# A nanobody against the bacterial phosphocarrier protein HPr

How can one binder satisfy a site where nonpolar side chains, a strand's polar backbone and an acidic helix lie side by side? Covering the nonpolar parts is favorable, but polar groups that lose their water need new partners. This is the problem posed by HPr, the phosphocarrier protein of the bacterial phosphotransferase system. All structures and outcomes here are computed, not measured: statements about binding rest on how predicted complexes are rated.

The target sequence: MSENLKITLPVLNRLGLHARAAAKIAALAQQYQADIILEKDGVKADARSILDILCLGCSQGSEVHLRAQGPEAFQAVEALSDLFHHYFGEPQCRP

The starting nanobody: QVQLVESGGGLVQPGRSLRLSCAASGYTVSDYHMAWYRQAPGKQRELVASILVFGQTIYADSVKGRFTISRDNGKNTVYLQMNSLKPEDTAVYYCNVGMGKYWGQGTQVTVSS

Structure prediction before any mutation:
């Protein structure tokens, strides 16, 4: 049985999934042996592709559906959830 | 100082239930990913269940429908309700926080007739 995980992640940071956030997602996704797809409003993105992520058009308050499959799917889901939870490392107070 | 203390393990017959508790100090359980792992003798530690920071839960296939992870923010405690226990559930169960950063000492669960 392959691990096939689906979760929903809120975009909490003020600038949304802009270039730096997308780069952090892509870099993190590359560390894990898992195929990771992000989806918003029917548009899918390969989590390892910065361009795909930017094309999702996620602003603050967006919800992103994440599907992960592979031997490290759980670890990838944890790491990505943590990245979203910490605002991609961006300042949380007045931007 | 972070401390995780597991409790609730024991010896039970197959088909019975146990509830494990993981009491946290130095951390607020709602701010972190929390997980239960288990390790049987001679085997690698494996994920049993996780509750993510946003509240979503993940279960190993072997325990789906039988085990439930939850947390009580008022008691700063994470629980694992284990129903319909089987001999193959015999292991030391560990509470984990911070994506592997902190571990409890473990609690033994033995399922035997």
């Amino acid at each position: 049985m392959s691990e096939n995980l689906k979760i929903t992640l809120p975009v909490l940071n003020r600038l949304g999934l802009h270039a730096r956030a997308a780069a952090k997602i892509a870099a993190l996704a590359q560390q894990y042996q898992a195929d990771i797809i992000l989806e918003k409003d029917g548009v899918k993105a390969d989590a390892r592709s910065i361009l795909d992520i930017l094309c999702l058009g996620c602003s603050q308050g967006s919800e992103v559906h994440l599907r992960a499959q592979g031997p490290e799917a759980f670890q990838a889901v944890e790491a990505l959830s943590d990245l979203f939870h910490h605002y991609f490392g961006e300042p949380q107070c007045r931007p | 100082q972070v401390q995780l203390v597991e409790s609730g393990g024991g010896l039970v017959q197959p088909g019975r239930s146990l509830r494990l508790s993981c009491a946290a100090s130095g951390y607020t359980v709602s701010d972190y990913h929390m997980a239960w792992y288990r390790q049987a003798p001679g085997k690698q530690r494996e994920l049993v269940a996780s509750i993510l920071v946003f509240g979503q839960t993940i279960y190993a296939d072997s325990v789906k429908g039988r085990f439930t992870i939850s947390r009580d923010n008022g008691k700063n405690t994470v629980y694992l309700q284990m129903n319909s226990l089987k001999p193959e559930d015999t292991a030391v169960y560990y509470c984990n926080v911070g994506m592997g950063k902190y571990w409890g000492q473990g609690t033994q669960v033995t399922v035997s007739s």

Numbering runs sequentially along each chain, without an antibody scheme. The site includes the target's strand from Leu5 to Pro10, the loop residue Leu12, and the helix from Phe74 to His85. The binder's CDR2 spans strand and helix, while CDR1 and CDR3 meet the helix. Each candidate carries replacements in the binder and is compared with the incumbent, the best design so far.

## The helix and the nonpolar patch beside it

What does Met99Leu do in CDR3, where methionine rests against the target's Glu78 and Asp82? Predicted affinity falls. Leucine touches Glu78 and Ala79 but no longer Asp82, so the shorter, branched side chain may cover this stretch of helix less well.

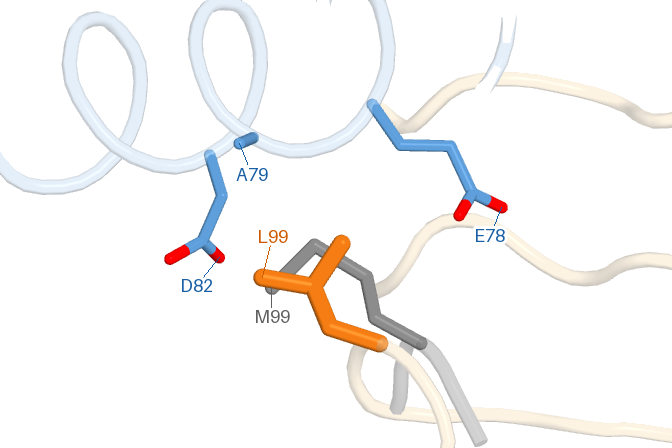
Met99Leu beside the target's Glu78, Ala79 and Asp82, with the old side chain gray, the new one orange and target residues blue. Dashes in these pictures mark polar contacts in a single prediction; only those that persist from model to model count as bonds in the text.

How does His33Leu + Ile58Trp fare? His33 in CDR1 hydrogen-bonds to the target's backbone at Glu78 and Asp82 and touches Ser81, while Ile58 in CDR2 meets the target's Leu5 and Phe74. The candidate ranks far lower, with no reliable binding arrangement. Leucine's side chain cannot form hydrogen bonds and tryptophan may be too bulky, but either could be responsible.

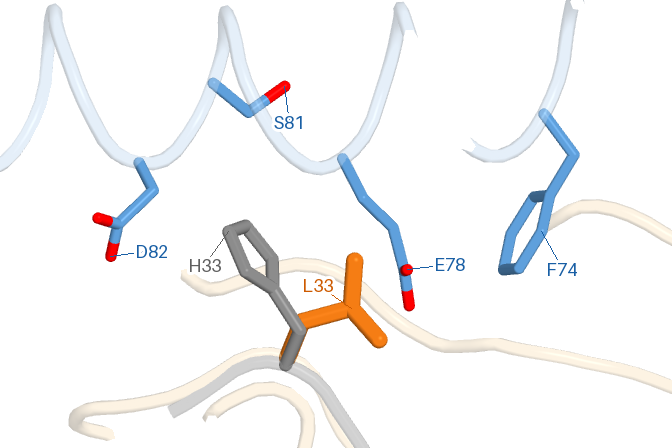
His33Leu overlaid on the incumbent's pose, near the target's Phe74, Glu78, Ser81 and Asp82.

What about Phe54Pro + Ile58Val? The ring of Phe54 lies among the target's Leu9, Pro10, Leu12, Phe84 and His85, and Ile58 covers Leu5 and Phe74. The pair is expected to reduce affinity sharply, and the complex becomes uncertain. Both replacements remove nonpolar surface, and proline also constrains the loop, so several causes are plausible.

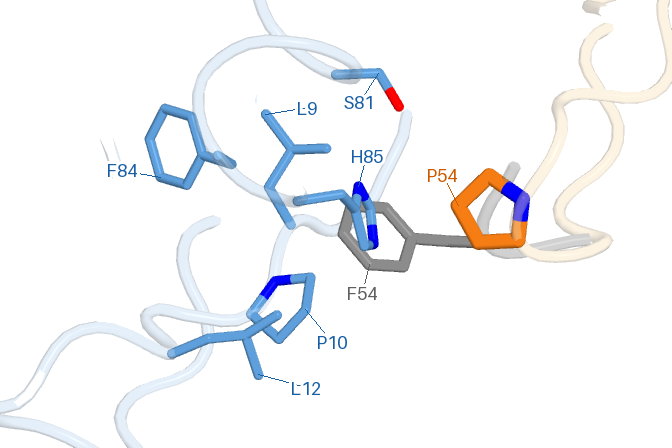
Phe54Pro with the target's Leu9, Pro10, Leu12, Phe84 and His85.

## Along the strand

Leu52 in CDR2 leans on the target's Ile7, so what follows from Leu52Thr? Predicted affinity falls steeply, and no dependable pose emerges. Threonine is smaller and partly polar, which probably makes it a poor match for a spot that leucine fits closely.

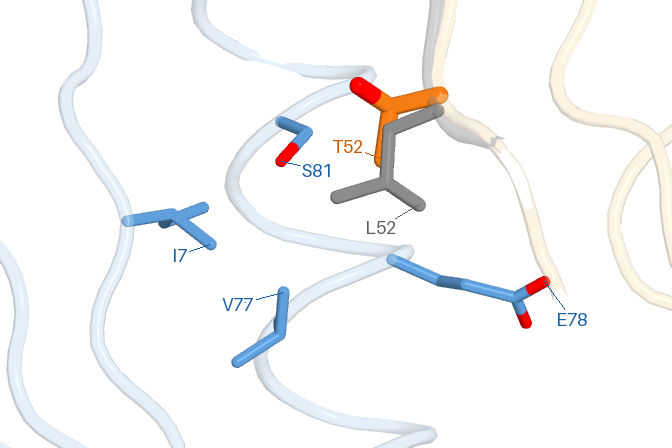
Leu52Thr overlaid on the incumbent's pose, near the target's Ile7, Val77, Glu78 and Ser81.

What happens with Gln56Thr + Met99Arg? Gln56 touches the target's Ile7 and Thr8 and hydrogen-bonds to the backbone of Thr8, while Met99 lies against Glu78 and Asp82. This candidate ranks far lower and cannot be placed with confidence. Arginine looks like a natural partner for those acids, but any benefit is hidden in a pair that may also disturb the bond to the strand.

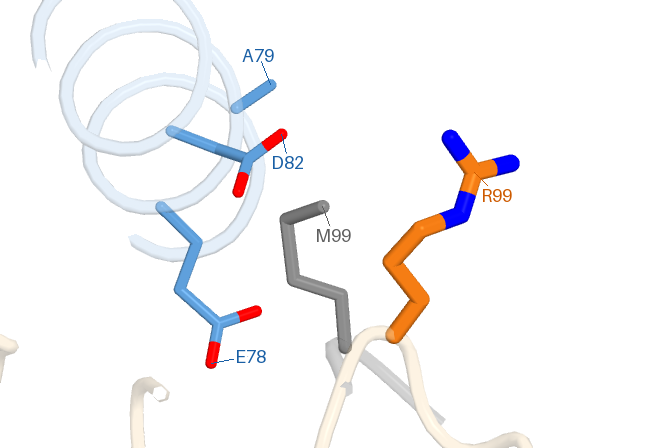
Met99Arg overlaid on the incumbent's pose, beside the target's Glu78, Ala79 and Asp82.

Where does Gln56Asn + Lys101Gln lead? Gln56 supplies that same bond to the target's Thr8, whereas Lys101 in CDR3 has no lasting contact with the target. The combination is predicted to diminish binding greatly, leaving the arrangement unresolved. Suspicion falls on position 56 because it is at the interface, though this pair alone cannot settle the matter.

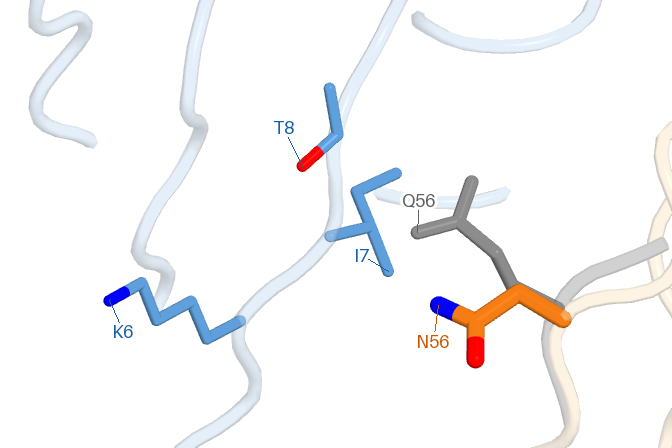
Gln56Asn overlaid on the incumbent's pose, beside the target's Lys6, Ile7 and Thr8.

How does the design respond to Phe54Ile + Ile58Arg? The old residues cover the target's patch around Leu9 and Phe84, and its Leu5 and Phe74, respectively. Predicted affinity falls a long way, with no trustworthy model of the complex. Isoleucine lacks the ring's broad face, and arginine brings charge to a nonpolar surface; either might be costly.

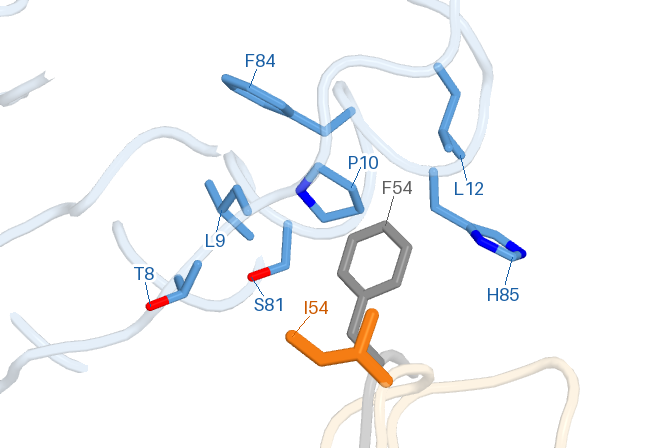
Phe54Ile overlaid on the incumbent's pose, among the target's Leu9, Pro10, Leu12, Phe84 and His85.

What does Leu52Arg make of leucine's place against the target's Ile7? It is expected to reduce affinity severely, and again the pose is undetermined. Although the target's Glu78 is nearby, a long, charged side chain probably cannot be accommodated where a compact nonpolar one sat.

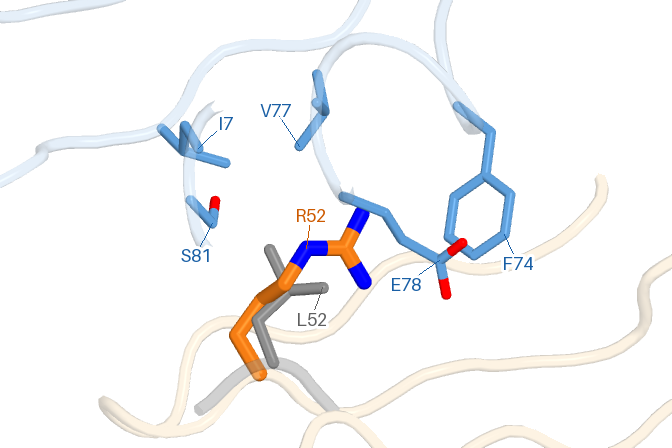
Leu52Arg overlaid on the incumbent's pose, near the target's Ile7, Phe74, Val77, Glu78 and Ser81.

And Gln56Asn alone, at the residue that touches the target's Ile7 and bonds to Thr8? It ranks far lower, without a convincing complex, so this replacement can do the damage without Lys101Gln. An amide on a shorter arm may be poorly placed to bond with the strand. The starting design remains the incumbent.

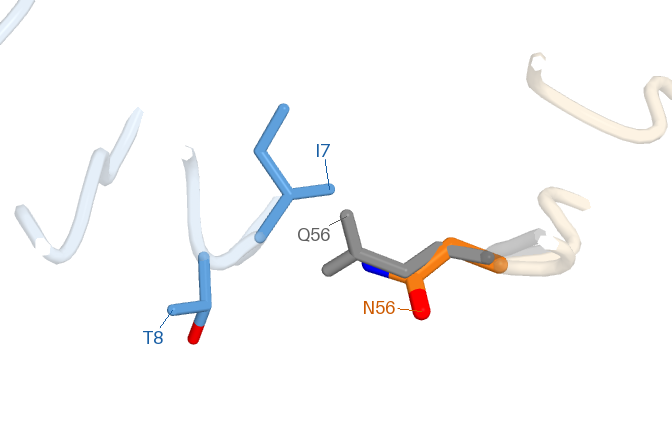
Gln56Asn overlaid on the incumbent's pose, next to the target's Ile7 and Thr8.

## The helix from Glu78 to His85

What comes of His33Asn, given that histidine bonds to the target's backbone at Glu78 and Asp82 and touches Ser81? Predicted affinity rises, and this candidate becomes the incumbent. Asparagine keeps the bond to the Glu78 backbone and nestles against that residue, giving up the other contacts, while the binder's Val53 now reaches Ser81. A smaller polar side chain may let the neighboring loop settle more closely on the helix.

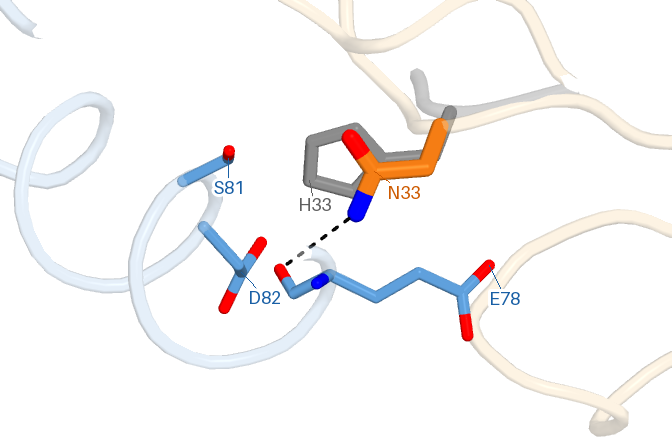
His33Asn with the target's Glu78, Ser81 and Asp82.

How does Asn33Tyr + Phe54Ile compare? Asn33 holds the target's Glu78, and Phe54 covers the patch around Leu9 and Phe84, now with Ser81 as well. The pair is predicted to diminish binding heavily, and no pose can be trusted. Tyrosine may crowd the helix and isoleucine may underfill the patch, but their effects cannot be separated.

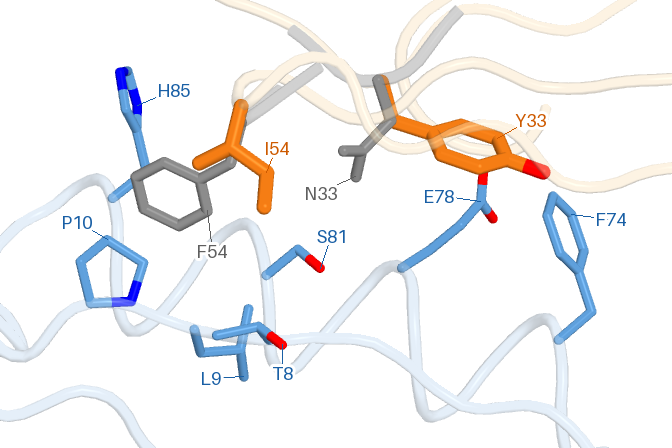
Asn33Tyr + Phe54Ile overlaid on the incumbent's pose, near the target's Leu9, Pro10, Phe74, Glu78, Ser81 and His85.

What is the effect of Asn33Gly + Val53Leu, where Asn33 bonds to the target's Glu78 and Val53 touches Ser81 and His85? The candidate ranks far lower, its placement on the target uncertain. Glycine has no side chain to make the hydrogen bond, and leucine needs more room than valine. Either change could unsettle the fit.

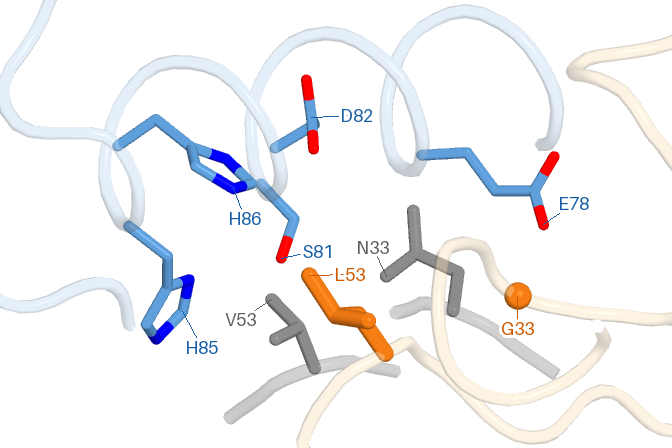
Asn33Gly + Val53Leu with the target's Glu78, Ser81, Asp82 and His85.

What does Met99Leu do in this incumbent, whose methionine touches the target's Glu78, Ala79 and Asp82? Predicted affinity is essentially unchanged, and methionine stays. Leucine again meets Glu78 and Ala79 and misses Asp82, but this time its backbone hydrogen-bonds to Glu78. That bond may offset the lost contact, suggesting that a replacement's cost depends on its surroundings.

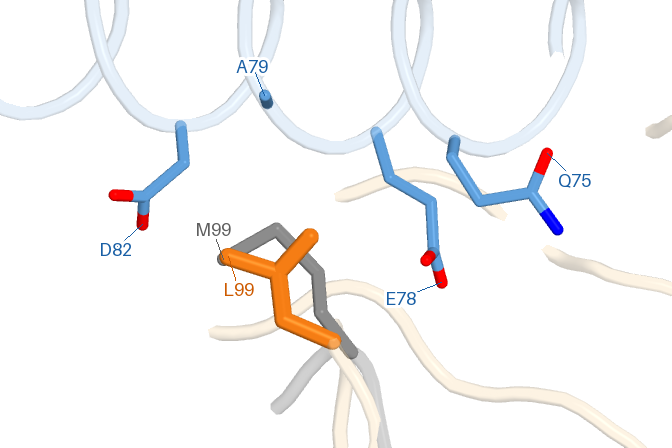
Met99Leu beside the target's Gln75, Glu78, Ala79 and Asp82.

What about Phe54Leu + Ile58Val, at the residues covering the target's Leu9 and Phe84 patch and its Leu5 and Phe74? Predicted affinity falls drastically, and no credible arrangement is found. Both replacements stay hydrophobic but shrink, which suggests that size or shape matters at one position or both.

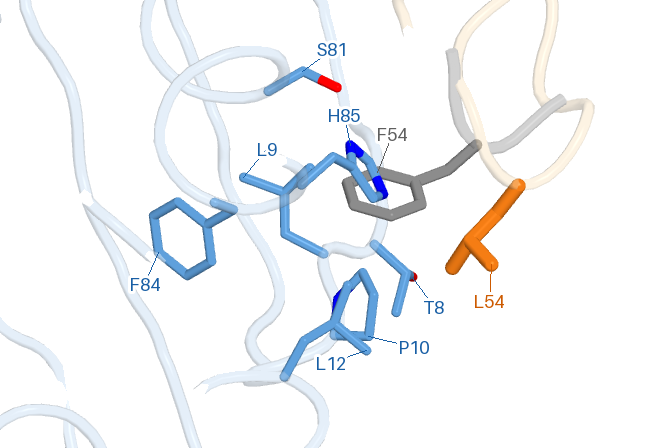
Phe54Leu among the target's Leu9, Pro10, Leu12, Ser81, Phe84 and His85.

## The backbone of Thr8

How does Gln56Asp + Gly100Gln turn out? Gln56 touches the target's Ile7 and Thr8 and bonds to the Thr8 backbone, while Gly100 makes no persistent contact. The pair is expected to enhance affinity, and both replacements pass into the new incumbent. Asp56 retains the Ile7 contact and the hydrogen bond, though it no longer rests against Thr8, and Gln100 makes no lasting contact either. A carboxylate may be an especially good acceptor for a backbone NH, but an indirect contribution from Gln100 cannot be excluded.

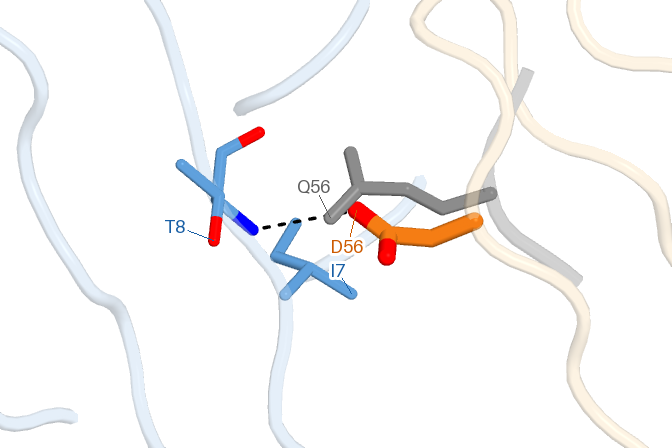
Gln56Asp next to the target's Ile7 and Thr8.

What follows from Asp56Asn + Tyr59Gly, when Asp56 touches the target's Ile7 and bonds to Thr8, and Tyr59 has no regular target contact? The candidate ranks far lower. Asn56 still touches Ile7 but loses the hydrogen bond, and Gly59 makes no steady contact. A bond that the incumbent makes from the backbone of its Asp31 to the target's His85 also disappears. Asparagine and aspartate are nearly the same size, so chemistry probably matters here as well as reach, although glycine may also loosen the binder's own structure.

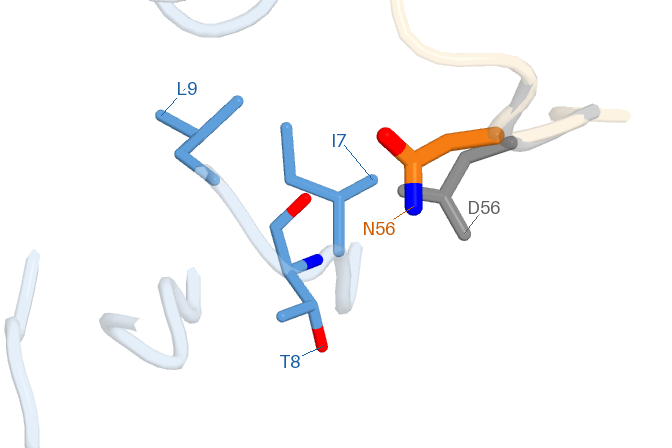
Asp56Asn beside the target's Ile7, Thr8 and Leu9.

## Between strand and helix

What does Leu52Phe do where leucine meets the target's Ile7? Predicted affinity falls. The ring touches Ile7, Phe74, Val77, Glu78 and Ser81, and the binder's Ile58 gains a contact with Ile7. However, Asn33 loses both its bond and its contact with Glu78, and Asp31 loses its bond to His85. The extra bulk seems to push CDR1 off the helix, so broader contact at one position can cost more elsewhere.

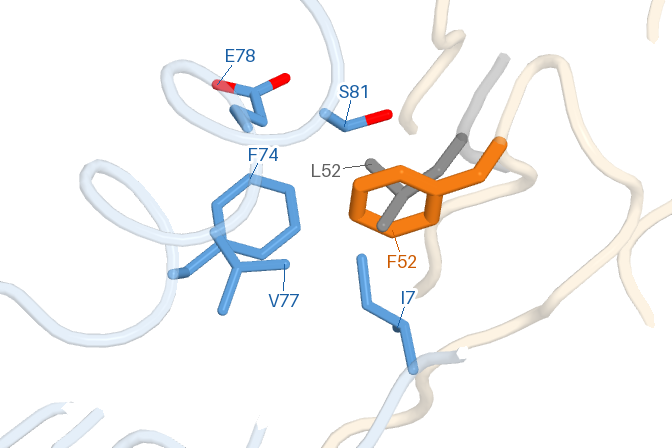
Leu52Phe with the target's Ile7, Phe74, Val77, Glu78 and Ser81.

What difference does a hydroxyl make in Phe54Tyr, on the ring that lies among the target's Leu9, Pro10, Leu12, Phe84 and His85? It is predicted to diminish binding greatly. The binder shifts, and Tyr54 now bonds to Asp82 and lies against Asp82, His85 and His86. The binder's Asp56 gains a bond to Ser81 and its Leu47 meets Leu5. Asn33 trades its hold on the Glu78 backbone for a different bond to that residue, and Asp31 releases His85. The nonpolar patch probably cannot accommodate the hydroxyl, and the new polar contacts apparently do not compensate.

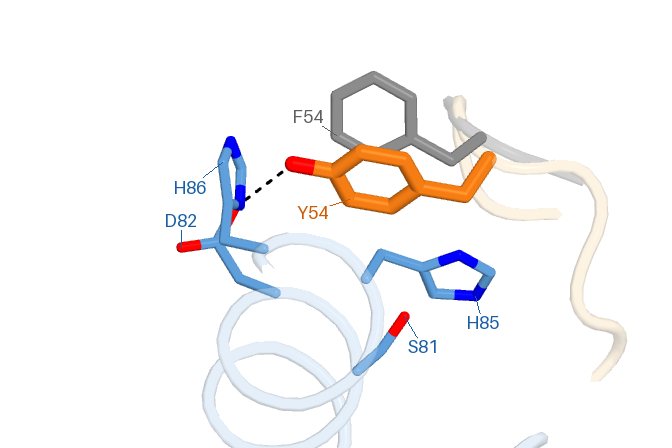
Phe54Tyr near the target's Ser81, Asp82, His85 and His86, with the earlier binder overlaid on the candidate's pose.

## What this target wants

The best design carries His33Asn + Gln56Asp + Gly100Gln. It ranks far higher than the start, and its interface is predicted with confidence.

Its sequence: QVQLVESGGGLVQPGRSLRLSCAASGYTVSDYNMAWYRQAPGKQRELVASILVFGDTIYADSVKGRFTISRDNGKNTVYLQMNSLKPEDTAVYYCNVGMQKYWGQGTQVTVSS

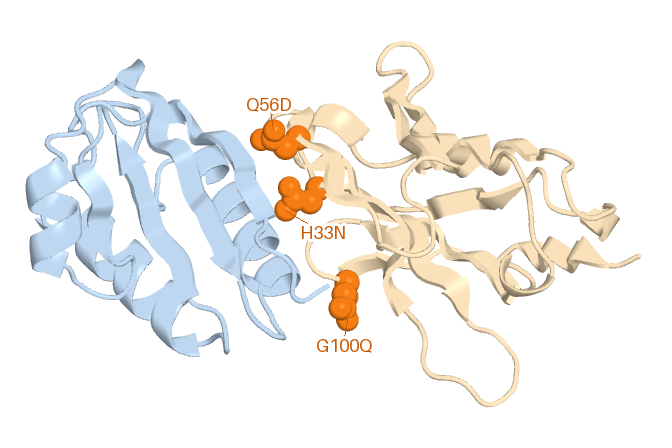
The final complex, with the target pale blue, the binder pale orange and side chains that differ from the start shown as orange spheres.

The predictions favor a closely fitted nonpolar center in CDR2. Phe54 covers the target's Leu9, Pro10, Leu12, Phe84 and His85, and leucine at 52 suits Ile7 better than the smaller, charged or aromatic alternatives tried. Ile58 meets Leu5 and Phe74, and Val53 meets Ser81 and His85, though neither was varied alone. The binder's Leu47 and Ser50 also help cover Phe74.

Around this center, the predictions favor short polar side chains that bond to the target's backbone: asparagine at 33 for Glu78, and aspartate at 56, tested together with Gln100, for Thr8. The binder's own backbone adds bonds from Asp31 to His85 and from Met99 to Glu78. Methionine at 99 lies along the acidic helix, where leucine at best matches it.

They disfavor asparagine at 56, tyrosine at 54, and threonine, arginine or phenylalanine at 52, with less direct evidence against shrinking 54 or changing 58. Added contacts appear to be a poor bargain when they displace the ring at 54 or break the hydrogen bonds to the target's backbone.